The target is a 3-hydroxyacyl-CoA dehydrogenase family protein from Vibrio.

Target sequence: ESKLSDNDIALRCVLPMLNEAVRCLDDGIIRSTRDGDIGAIFGIGFPPFLGGPFRYMDQFGLKELVEKMNEFASKYGDRYAPCDGLLTRAGEGRTFY

Starting minibinder: MEFLDMDEESFDLFVSRLRNAFLEFVKKYYPDIDKEEVSDLLFEFLSSGFTLDFKSEEEVFEWFDSILEKSKELYKKLQQ

A model of the two together, with the target as the first chain:
């Protein structure tokens, strides 16, 4: 929906965890995006119908997500800035899956 | 984990990292929050709150406040 901004506030609350999931993947703590998605669902209660943090980020779109995160960082502070792993993937046109 | 291709140690570390990221985010607003409260708040937010149509940042923190107050009320009742 073009009015996804109505849910921007809830998104801001999960952004630190999304960044951290990407860092955990890049640090080798989780071996795959699948393990990260299933692990978050069972470990912290991430909504199963969203498929986990990596599925959710792909569904959002990584370039779109990075753009939104930069907007939030500009408006609300650096805690919302996308992590390096997210920036790299978005810049290269990649997805997690 | 029977259906994960990761050992228990890696799973625990991953979960801990995600919880800590949420803790660092909310600790600015709730400096005295403890680990059980963080876990309860995160679970309730992800399971219920994340999909709610919040109209403002204030509304989110009012919702967080209500979750934490219910936890405090339960704790007080258990000590009576």
């Amino acid at each position: 929906e073009s009015k996804l901004s109505d849910n921007d506030i809830a998104l801001r609350c999960v952004l630190p965890m999304l960044n951290e999931a990407v860092r955990c993947l890049d640090d080798g703590i989780i071996r795959s995006t699948r393990d990260g998605d299933i692990g978050a669902i069972f470990g912290i209660g991430f909504p199963p119908f969203l498929g986990g943090p990596f599925r959710y980020m792909d569904q959002f779109g990584l370039k779109e997500l990075v753009e939104k995160m930069n907007e939030f960082a500009s408006k609300y502070g650096d805690r919302y800035a996308p992590c390096d792993g997210l920036l790299t993937r978005a810049g290269e046109g990649r997805t997690f899956y | 984990m029977e259906f994960l291709d990761m050992d228990e140690e890696s799973f625990d570390l991953f979960v801990s990292r995600l919880r800590n990221a949420f803790l660092e985010f909310v600790k600015k607003y709730y400096p005295d929050i403890d680990k059980e409260e963080v876990s309860d708040l995160l679970f309730e937010f992800l399971s219920s709150g994340f999909t709610l149509d919040f109209k403002s940042e204030e509304e989110v923190f009012e919702w967080f406040d209500s979750i934490l107050e219910k936890s405090k009320e339960l704790y007080k009742k258990l000590q009576q």

Nothing here was measured in an experiment: the structures and the effects on binding are all computational predictions.

## Mutant 1: positions 6, 51 and 54

The binder replacements M6->N, T51->Y and F54->Q left predicted binding essentially unchanged. In a loop, the larger Y51 traded threonine's contact with target F49 for the target's V14, P47, L50 and Y56. Meanwhile, N6 gave up methionine's hold on target I30 and D35, and Q54 lost a faint touch on target I9 and A10. Gains and losses may have cancelled, and the starting design remained the best so far.

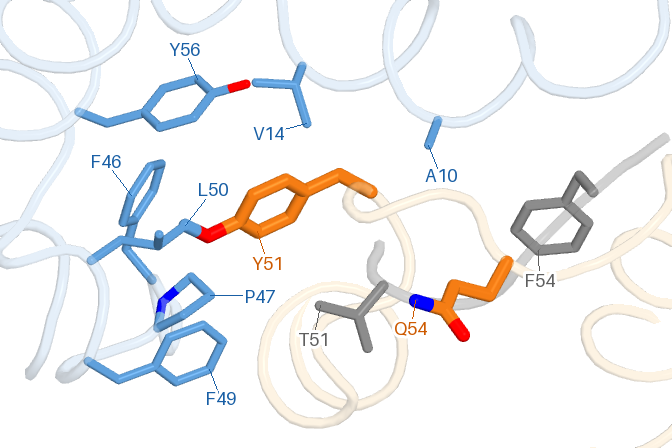
T51->Y and F54->Q near target V14, P47, F49, L50 and Y56, with old side chains in gray, new ones in orange and target residues in blue. In every panel, a dashed line is a polar contact in that particular model; the text follows the consensus of the predictions, so the two can differ.

## Mutant 2: positions 6 and 42

Together, M6->R and L42->V were predicted to be harmless. R6 left target I30 and D35 and sat near the like charge of target R31. On the second helix, the shorter V42 still reached target M17 but no longer I44. Both positions apparently had some slack, though neither replacement was kept.

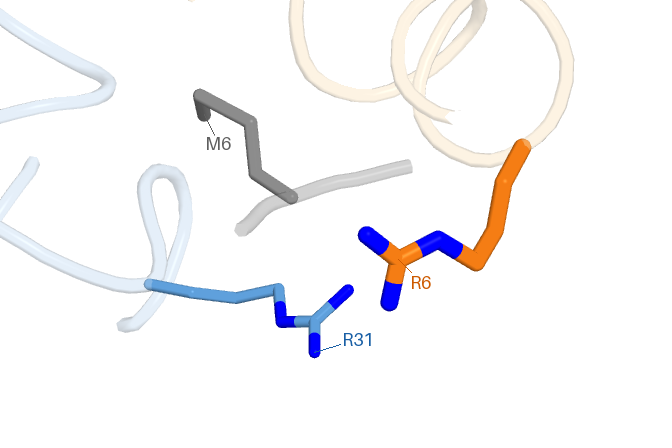
M6->R beside target R31, with the old binder laid onto the new pose.

## Mutant 3: positions 4 and 14

With L4->N and F14->R, the binder was predicted to bind far more weakly, and it could not be placed reliably on the target. L4 had rested against target D35 and I38. F14, on the first helix, had covered the target's A21, C24, I30, G36, G39 and A40. That largely nonpolar patch would offer little to a charged arginine, although the loss of L4 may also have mattered.

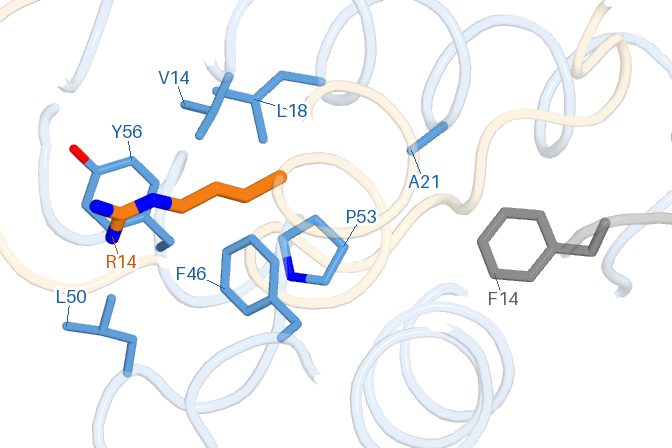
F14->R laid onto the earlier design's pose, with target V14, L18, A21 and F46.

## Mutant 4: positions 11, 45 and 46

Predicted affinity fell sharply for F11->I, F45->S and L46->D. The binder shifted, and neither S45 nor D46 held a lasting contact. Previously, F45 had lain on target A10, C13 and V14, and L46 on target M17 and the stretch from I44 to P47. I11 kept target G39 but lost G43. Turning two hydrophobic neighbors into small polar residues probably removed much of the second helix's grip.

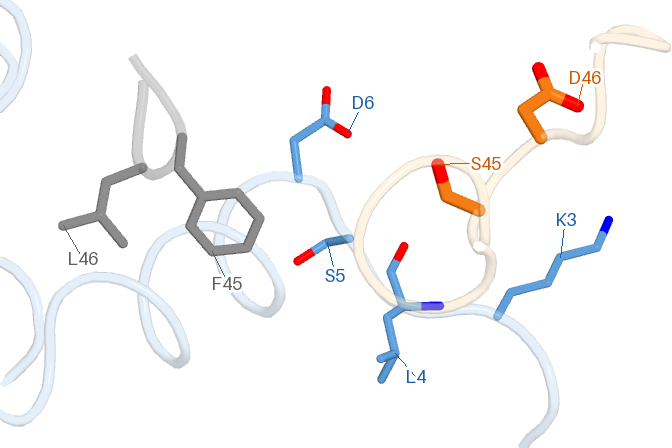
L46->D and F45->S with target K3, L4, S5 and D6, the old binder laid onto the new pose.

## Mutant 5: positions 6 and 46

M6->L with L46->M made no real difference to predicted binding. L6 retained target D35 but not I30. M46 stayed against the target's I44, G45 and F46 while losing M17 and P47. Flexible, nonpolar methionine seemed an adequate substitute for leucine, but the starting design stayed in place.

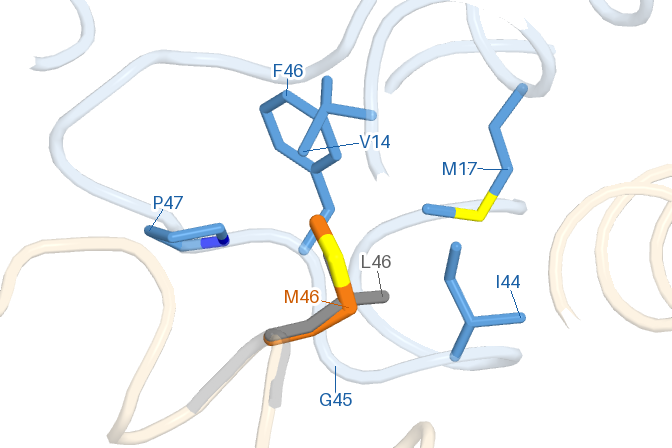
L46->M among target M17, I44, G45, F46 and P47.

## Mutant 6: positions 15 and 24

The mutant carrying V15->L and E24->A was predicted to bind more tightly. L15 lay against target G43, as valine had, and position 24 had no stable contact before or after. Elsewhere, binder R19 gained target I44 and binder E57 settled against target R12, while the binder's F11 and F14 lost some contacts.

The contacts offer no clear explanation. Leucine and alanine favor helices more than the residues they replaced, so a steadier first helix is one possibility. This became the best design so far, and both replacements were carried forward.

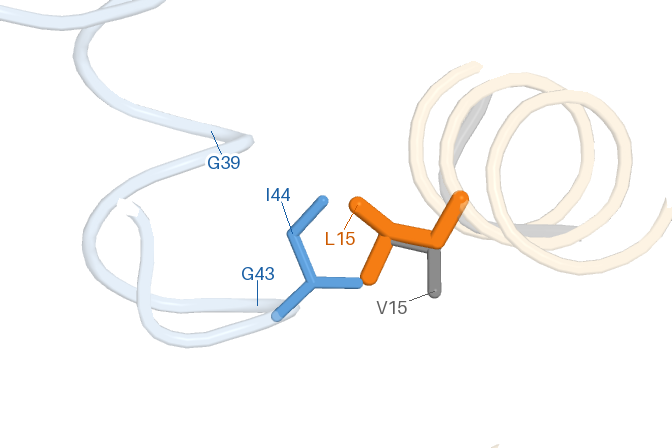
V15->L beside target G39, G43 and I44.

## Mutant 7: positions 18 and 42

L18->A and L42->Y were predicted to be very harmful, and no dependable complex emerged. Both leucines had touched target M17 and I44, with L18 also reaching target E20 and A21. Alanine could leave a hollow in this hydrophobic cluster and tyrosine could crowd it, but their effects could not be separated.

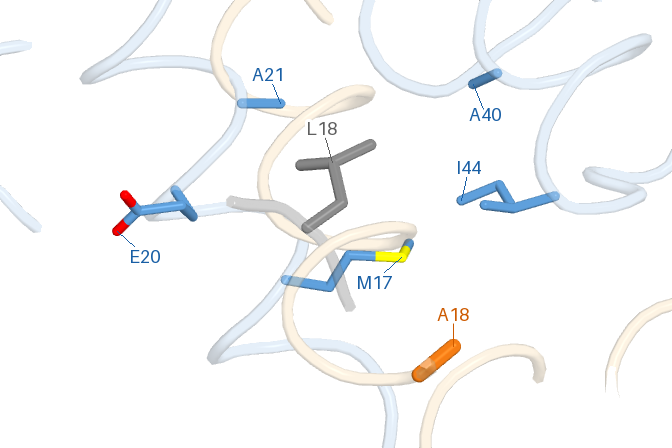
L18->A laid onto the earlier design's pose, with target M17, E20, A21 and I44.

## Mutant 8: positions 3, 14 and 42

Predicted binding was greatly reduced by F3->V, F14->E and L42->H. The binder's placement became uncertain. F3 had made a backbone hydrogen bond to target R34, F14 had covered target A21, C24, I30 and G36, and L42 had met target M17 and I44. Putting a charge and a polar ring into those last two sites was plausibly costly, since both would have to shed water.

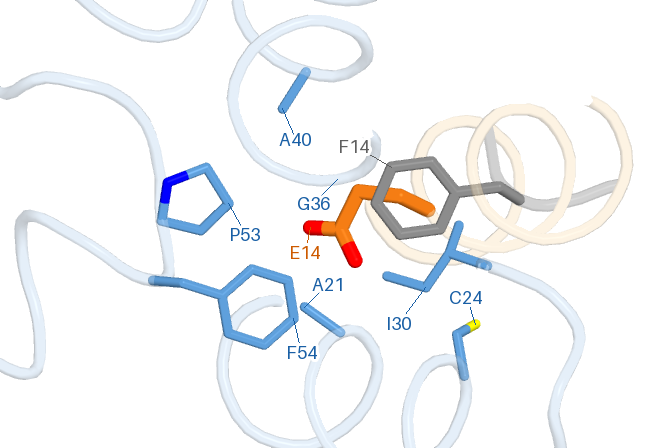
F14->E laid onto the earlier design's pose, with target A21, C24, I30 and G36.

## Mutant 9: positions 5, 46 and 80

The combination of D5->G, L46->N and Q80->N was predicted to bind more weakly. N46 formed a hydrogen bond to the backbone of target I44 and lay along target G45, F46 and P47, but lost leucine's contact with target M17. G5 no longer hydrogen-bonded to target D35, and position 80 stayed clear of the interface. The new polar bond apparently did not make up for what was lost.

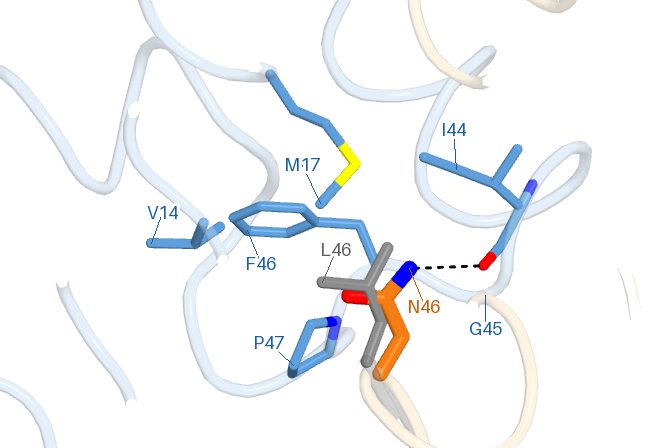
L46->N near target M17, I44, G45, F46 and P47.

## Mutant 10: positions 14, 45 and 57

F14->M, F45->Y and E57->Q brought a large drop in predicted affinity. M14 kept target C24 and I30 and picked up G39, but lost A21 and G36. Y45 preserved the contacts with target A10, C13 and V14 and added a hydrogen bond to the A10 backbone. On the third helix, neutral Q57 gave up the salt bridge with target R12. Losing the ring at 14 or the charge at 57 could each have contributed.

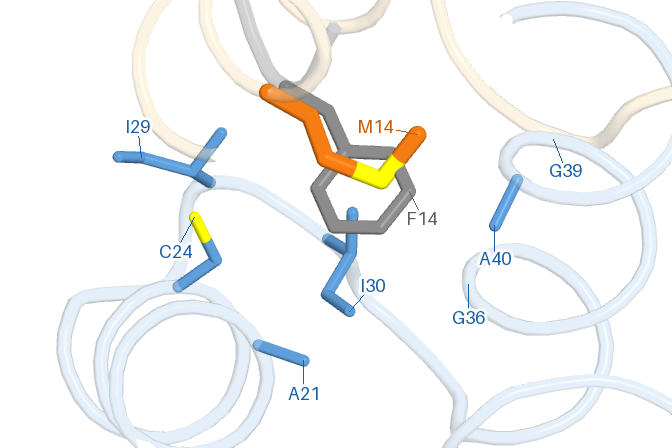
F14->M among target A21, C24, I30, G36 and G39.

## Mutant 11: positions 11 and 25

Predicted binding held steady with F11->L and F25->V. L11 only grazed target G39. F25 had spanned the target's C13, P16, R79 and Y80, whereas V25 reached just P16. Binder K28 moved out of range of the like-charged target R79, and binder S47 gained a backbone hydrogen bond with target G45, which may have compensated. Neither replacement was kept.

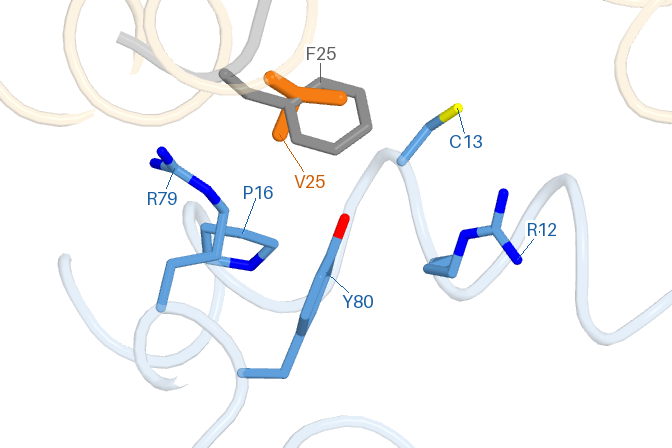
F25->V near target C13, P16, R79 and Y80.

## Mutant 12: positions 18 and 47

Introducing L18->F and S47->W was predicted to make the binder bind much more weakly. F18 lost target E20 but extended to target F46 and P53. W47 lay along target P47, P48 and F49, where serine had only brushed G45. Binder R19 also lost its hydrogen bond to the backbone of target G43. The bulky rings may have disturbed the fit even as they reached new surface.

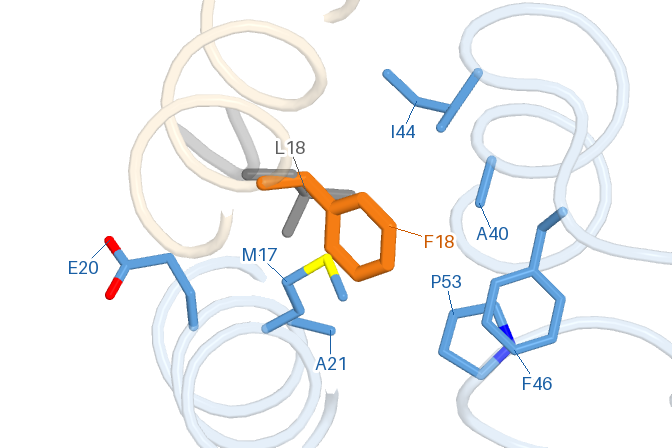
L18->F among target M17, A21, I44, F46 and P53.

## Mutant 13: positions 5, 11 and 43

D5->K, F11->L and F43->Y were predicted to be harmless as a group. K5 lost the backbone hydrogen bond to target D35 and only skimmed that residue and R31, while L11 again made slight contact with target G39. Y43 sat on target I44 and G45 just as phenylalanine had, suggesting room for a hydroxyl. The best design so far did not change.

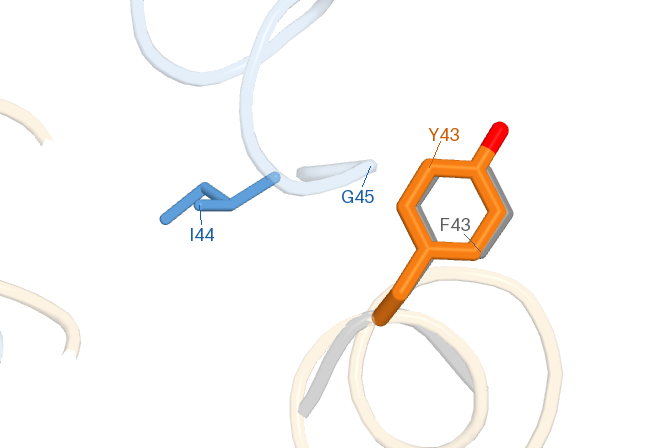
F43->Y against target I44 and G45.

## Mutant 14: positions 14 and 52

For F14->L with L52->E, predicted binding was reduced. Like methionine before it, L14 touched target C24, I30 and G39 but missed A21 and G36. Loop position 52 made only marginal contact with target N7 in either form. Position 14 therefore seemed the likelier cause, with an aliphatic chain unable to cover the patch as a flat ring did.

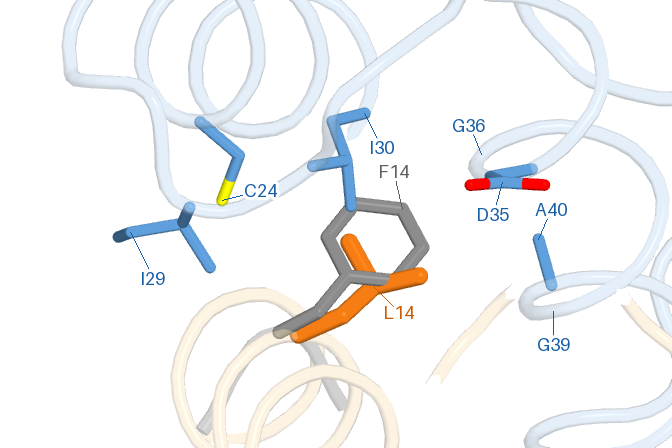
F14->L near target C24, I30, G36 and G39.

## Mutant 15: positions 10, 18 and 46

Predicted affinity fell with S10->F, L18->I and L46->F. F10 made firmer contact with target I29, I18 kept the same partners as leucine, and F46 added the target's V14, G45 and P47. However, binder A21 lost target E20 and binder F25 lost target P16. The altered shapes may have unsettled the first helix, though the contacts did not single out a cause.

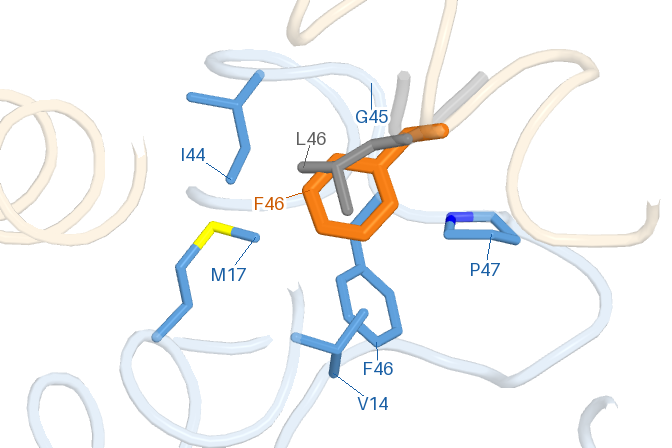
L46->F among target V14, M17, I44, G45, F46 and P47.

## Mutant 16: positions 2, 43 and 54

Predicted binding was improved by E2->P, F43->Y and F54->Y. Loop residue Y54 now rested on target I9 and A10, which phenylalanine had only brushed, and binder V60 gained target C13. Y43 kept target I44 and G45, and position 2 remained without a stable contact.

Because F43->Y had appeared in a neutral mutant, closer packing around Y54 is an appealing explanation, although it was never isolated. All three replacements were carried forward in the new best design so far.

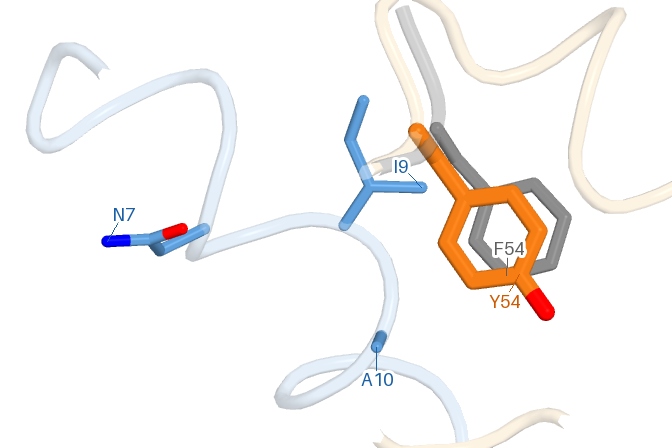
F54->Y beside target N7, I9 and A10.

## Mutant 17: positions 10, 19 and 25

The set S10->A, R19->Q and F25->V was predicted to be strongly harmful. A10, like serine, hardly met target I29. Q19 stayed on target I44 but lost arginine's hydrogen bond to the backbone of target G43. V25 retained target C13 while losing P16, R79 and Y80. Since F25->V had been tolerated in mutant 11, the lost hydrogen bond, or the two losses combined, seemed a better explanation than valine alone.

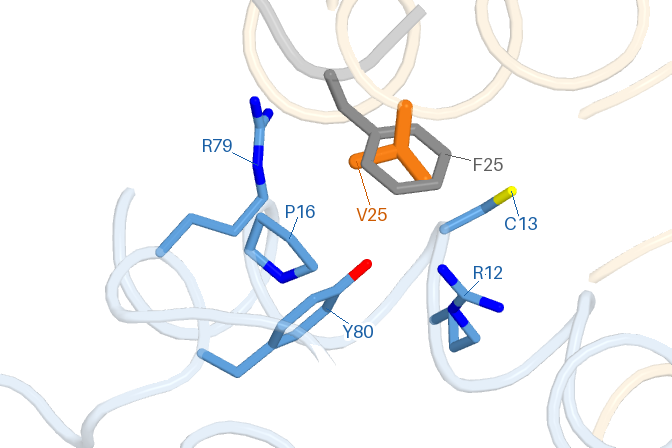
F25->V with target C13, P16, R79 and Y80.

## Mutant 18: positions 11 and 46

F11->R together with L46->E was predicted to bind far more weakly, with no trustworthy arrangement on the target. F11 had lain on target G39, and L46 on the target's M17, I44 and F46. Neither site had offered an opposite charge, so burying these side chains would probably be expensive. The result echoed the earlier mutant with aspartate at 46.

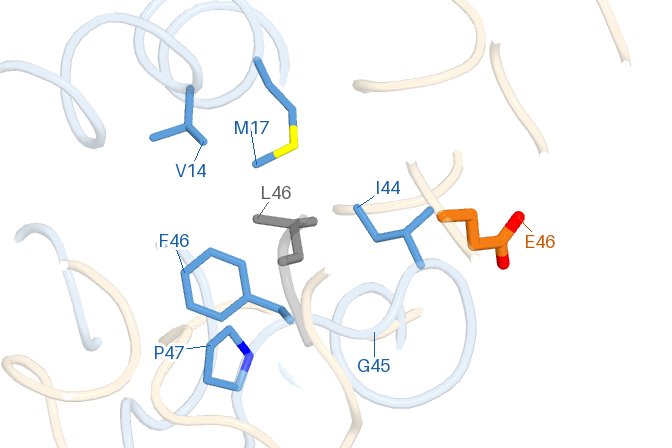
L46->E laid onto the earlier design's pose, with target M17, I44 and F46.

## Mutant 19: positions 50, 51 and 60

With F50->W, T51->F and V60->L, predicted affinity fell. F50 had nestled among target A10, V14, L50 and Y56, but W50 only grazed A10. F51 left target F49 and took over part of that site, touching A10, V14, P47 and L50. L60 kept target I9 and lost C13. Tyrosine at 51 had been tolerated, so a poor fit for tryptophan or the change at 60 seemed more likely responsible.

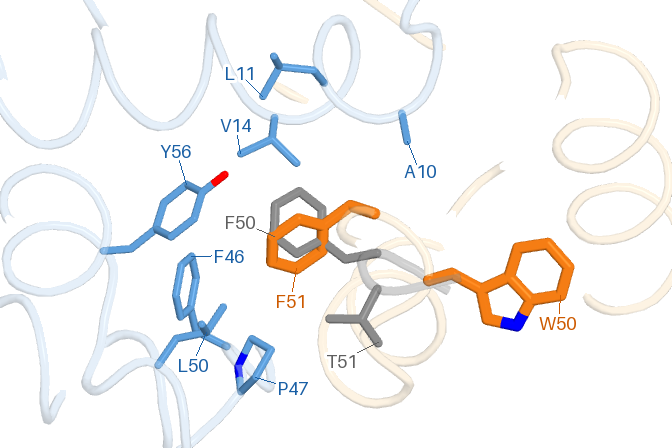
T51->F and F50->W near target A10, V14, P47, L50 and Y56.

## What this target wants

The best design overall was mutant 16, which carried E2->P, V15->L, E24->A, F43->Y and F54->Y. It had a confidently modelled interface and was predicted to bind more tightly than the starting design.

Final sequence: MPFLDMDEESFDLFLSRLRNAFLAFVKKYYPDIDKEEVSDLLYEFLSSGFTLDYKSEEEVFEWFDSILEKSKELYKKLQQ

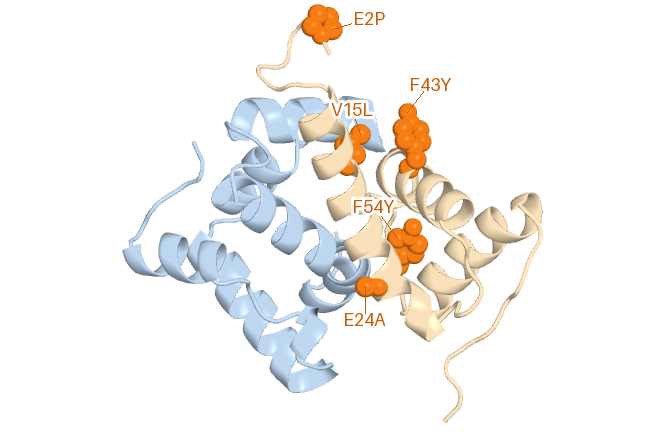
The final complex, with the target in pale blue, the binder in pale orange and side chains that differ from the start as orange spheres.

The predictions favored a well-fitted hydrophobic center, though every mutant combined replacements, so single-position preferences remain inferences. On the binder's first helix, they favored phenylalanine at 14, over target A21, C24 and I30, and leucine at 18, against target M17 and I44. On the second, they favored leucine or valine at 42 and leucine or methionine at 46. The binder's F45 and F50 covered the target helix around A10 and V14, with Y54 alongside.

Around that center, the favored design kept three binder charges: R17, never varied, pairing with target E20 and D27; R19, bonding to the backbone of target G43; and E57, pairing with target R12. Binder position 6 was forgiving, 11 accepted leucine, and 43 took phenylalanine or tyrosine.

The predictions argued against charged or strongly polar side chains at binder positions 14, 42 and 46, against losing the ring at 14, and against resizing 18. Extra bulk that reached more of the target was no guarantee of better predicted binding. The gains came with modest changes that left the central side chains intact.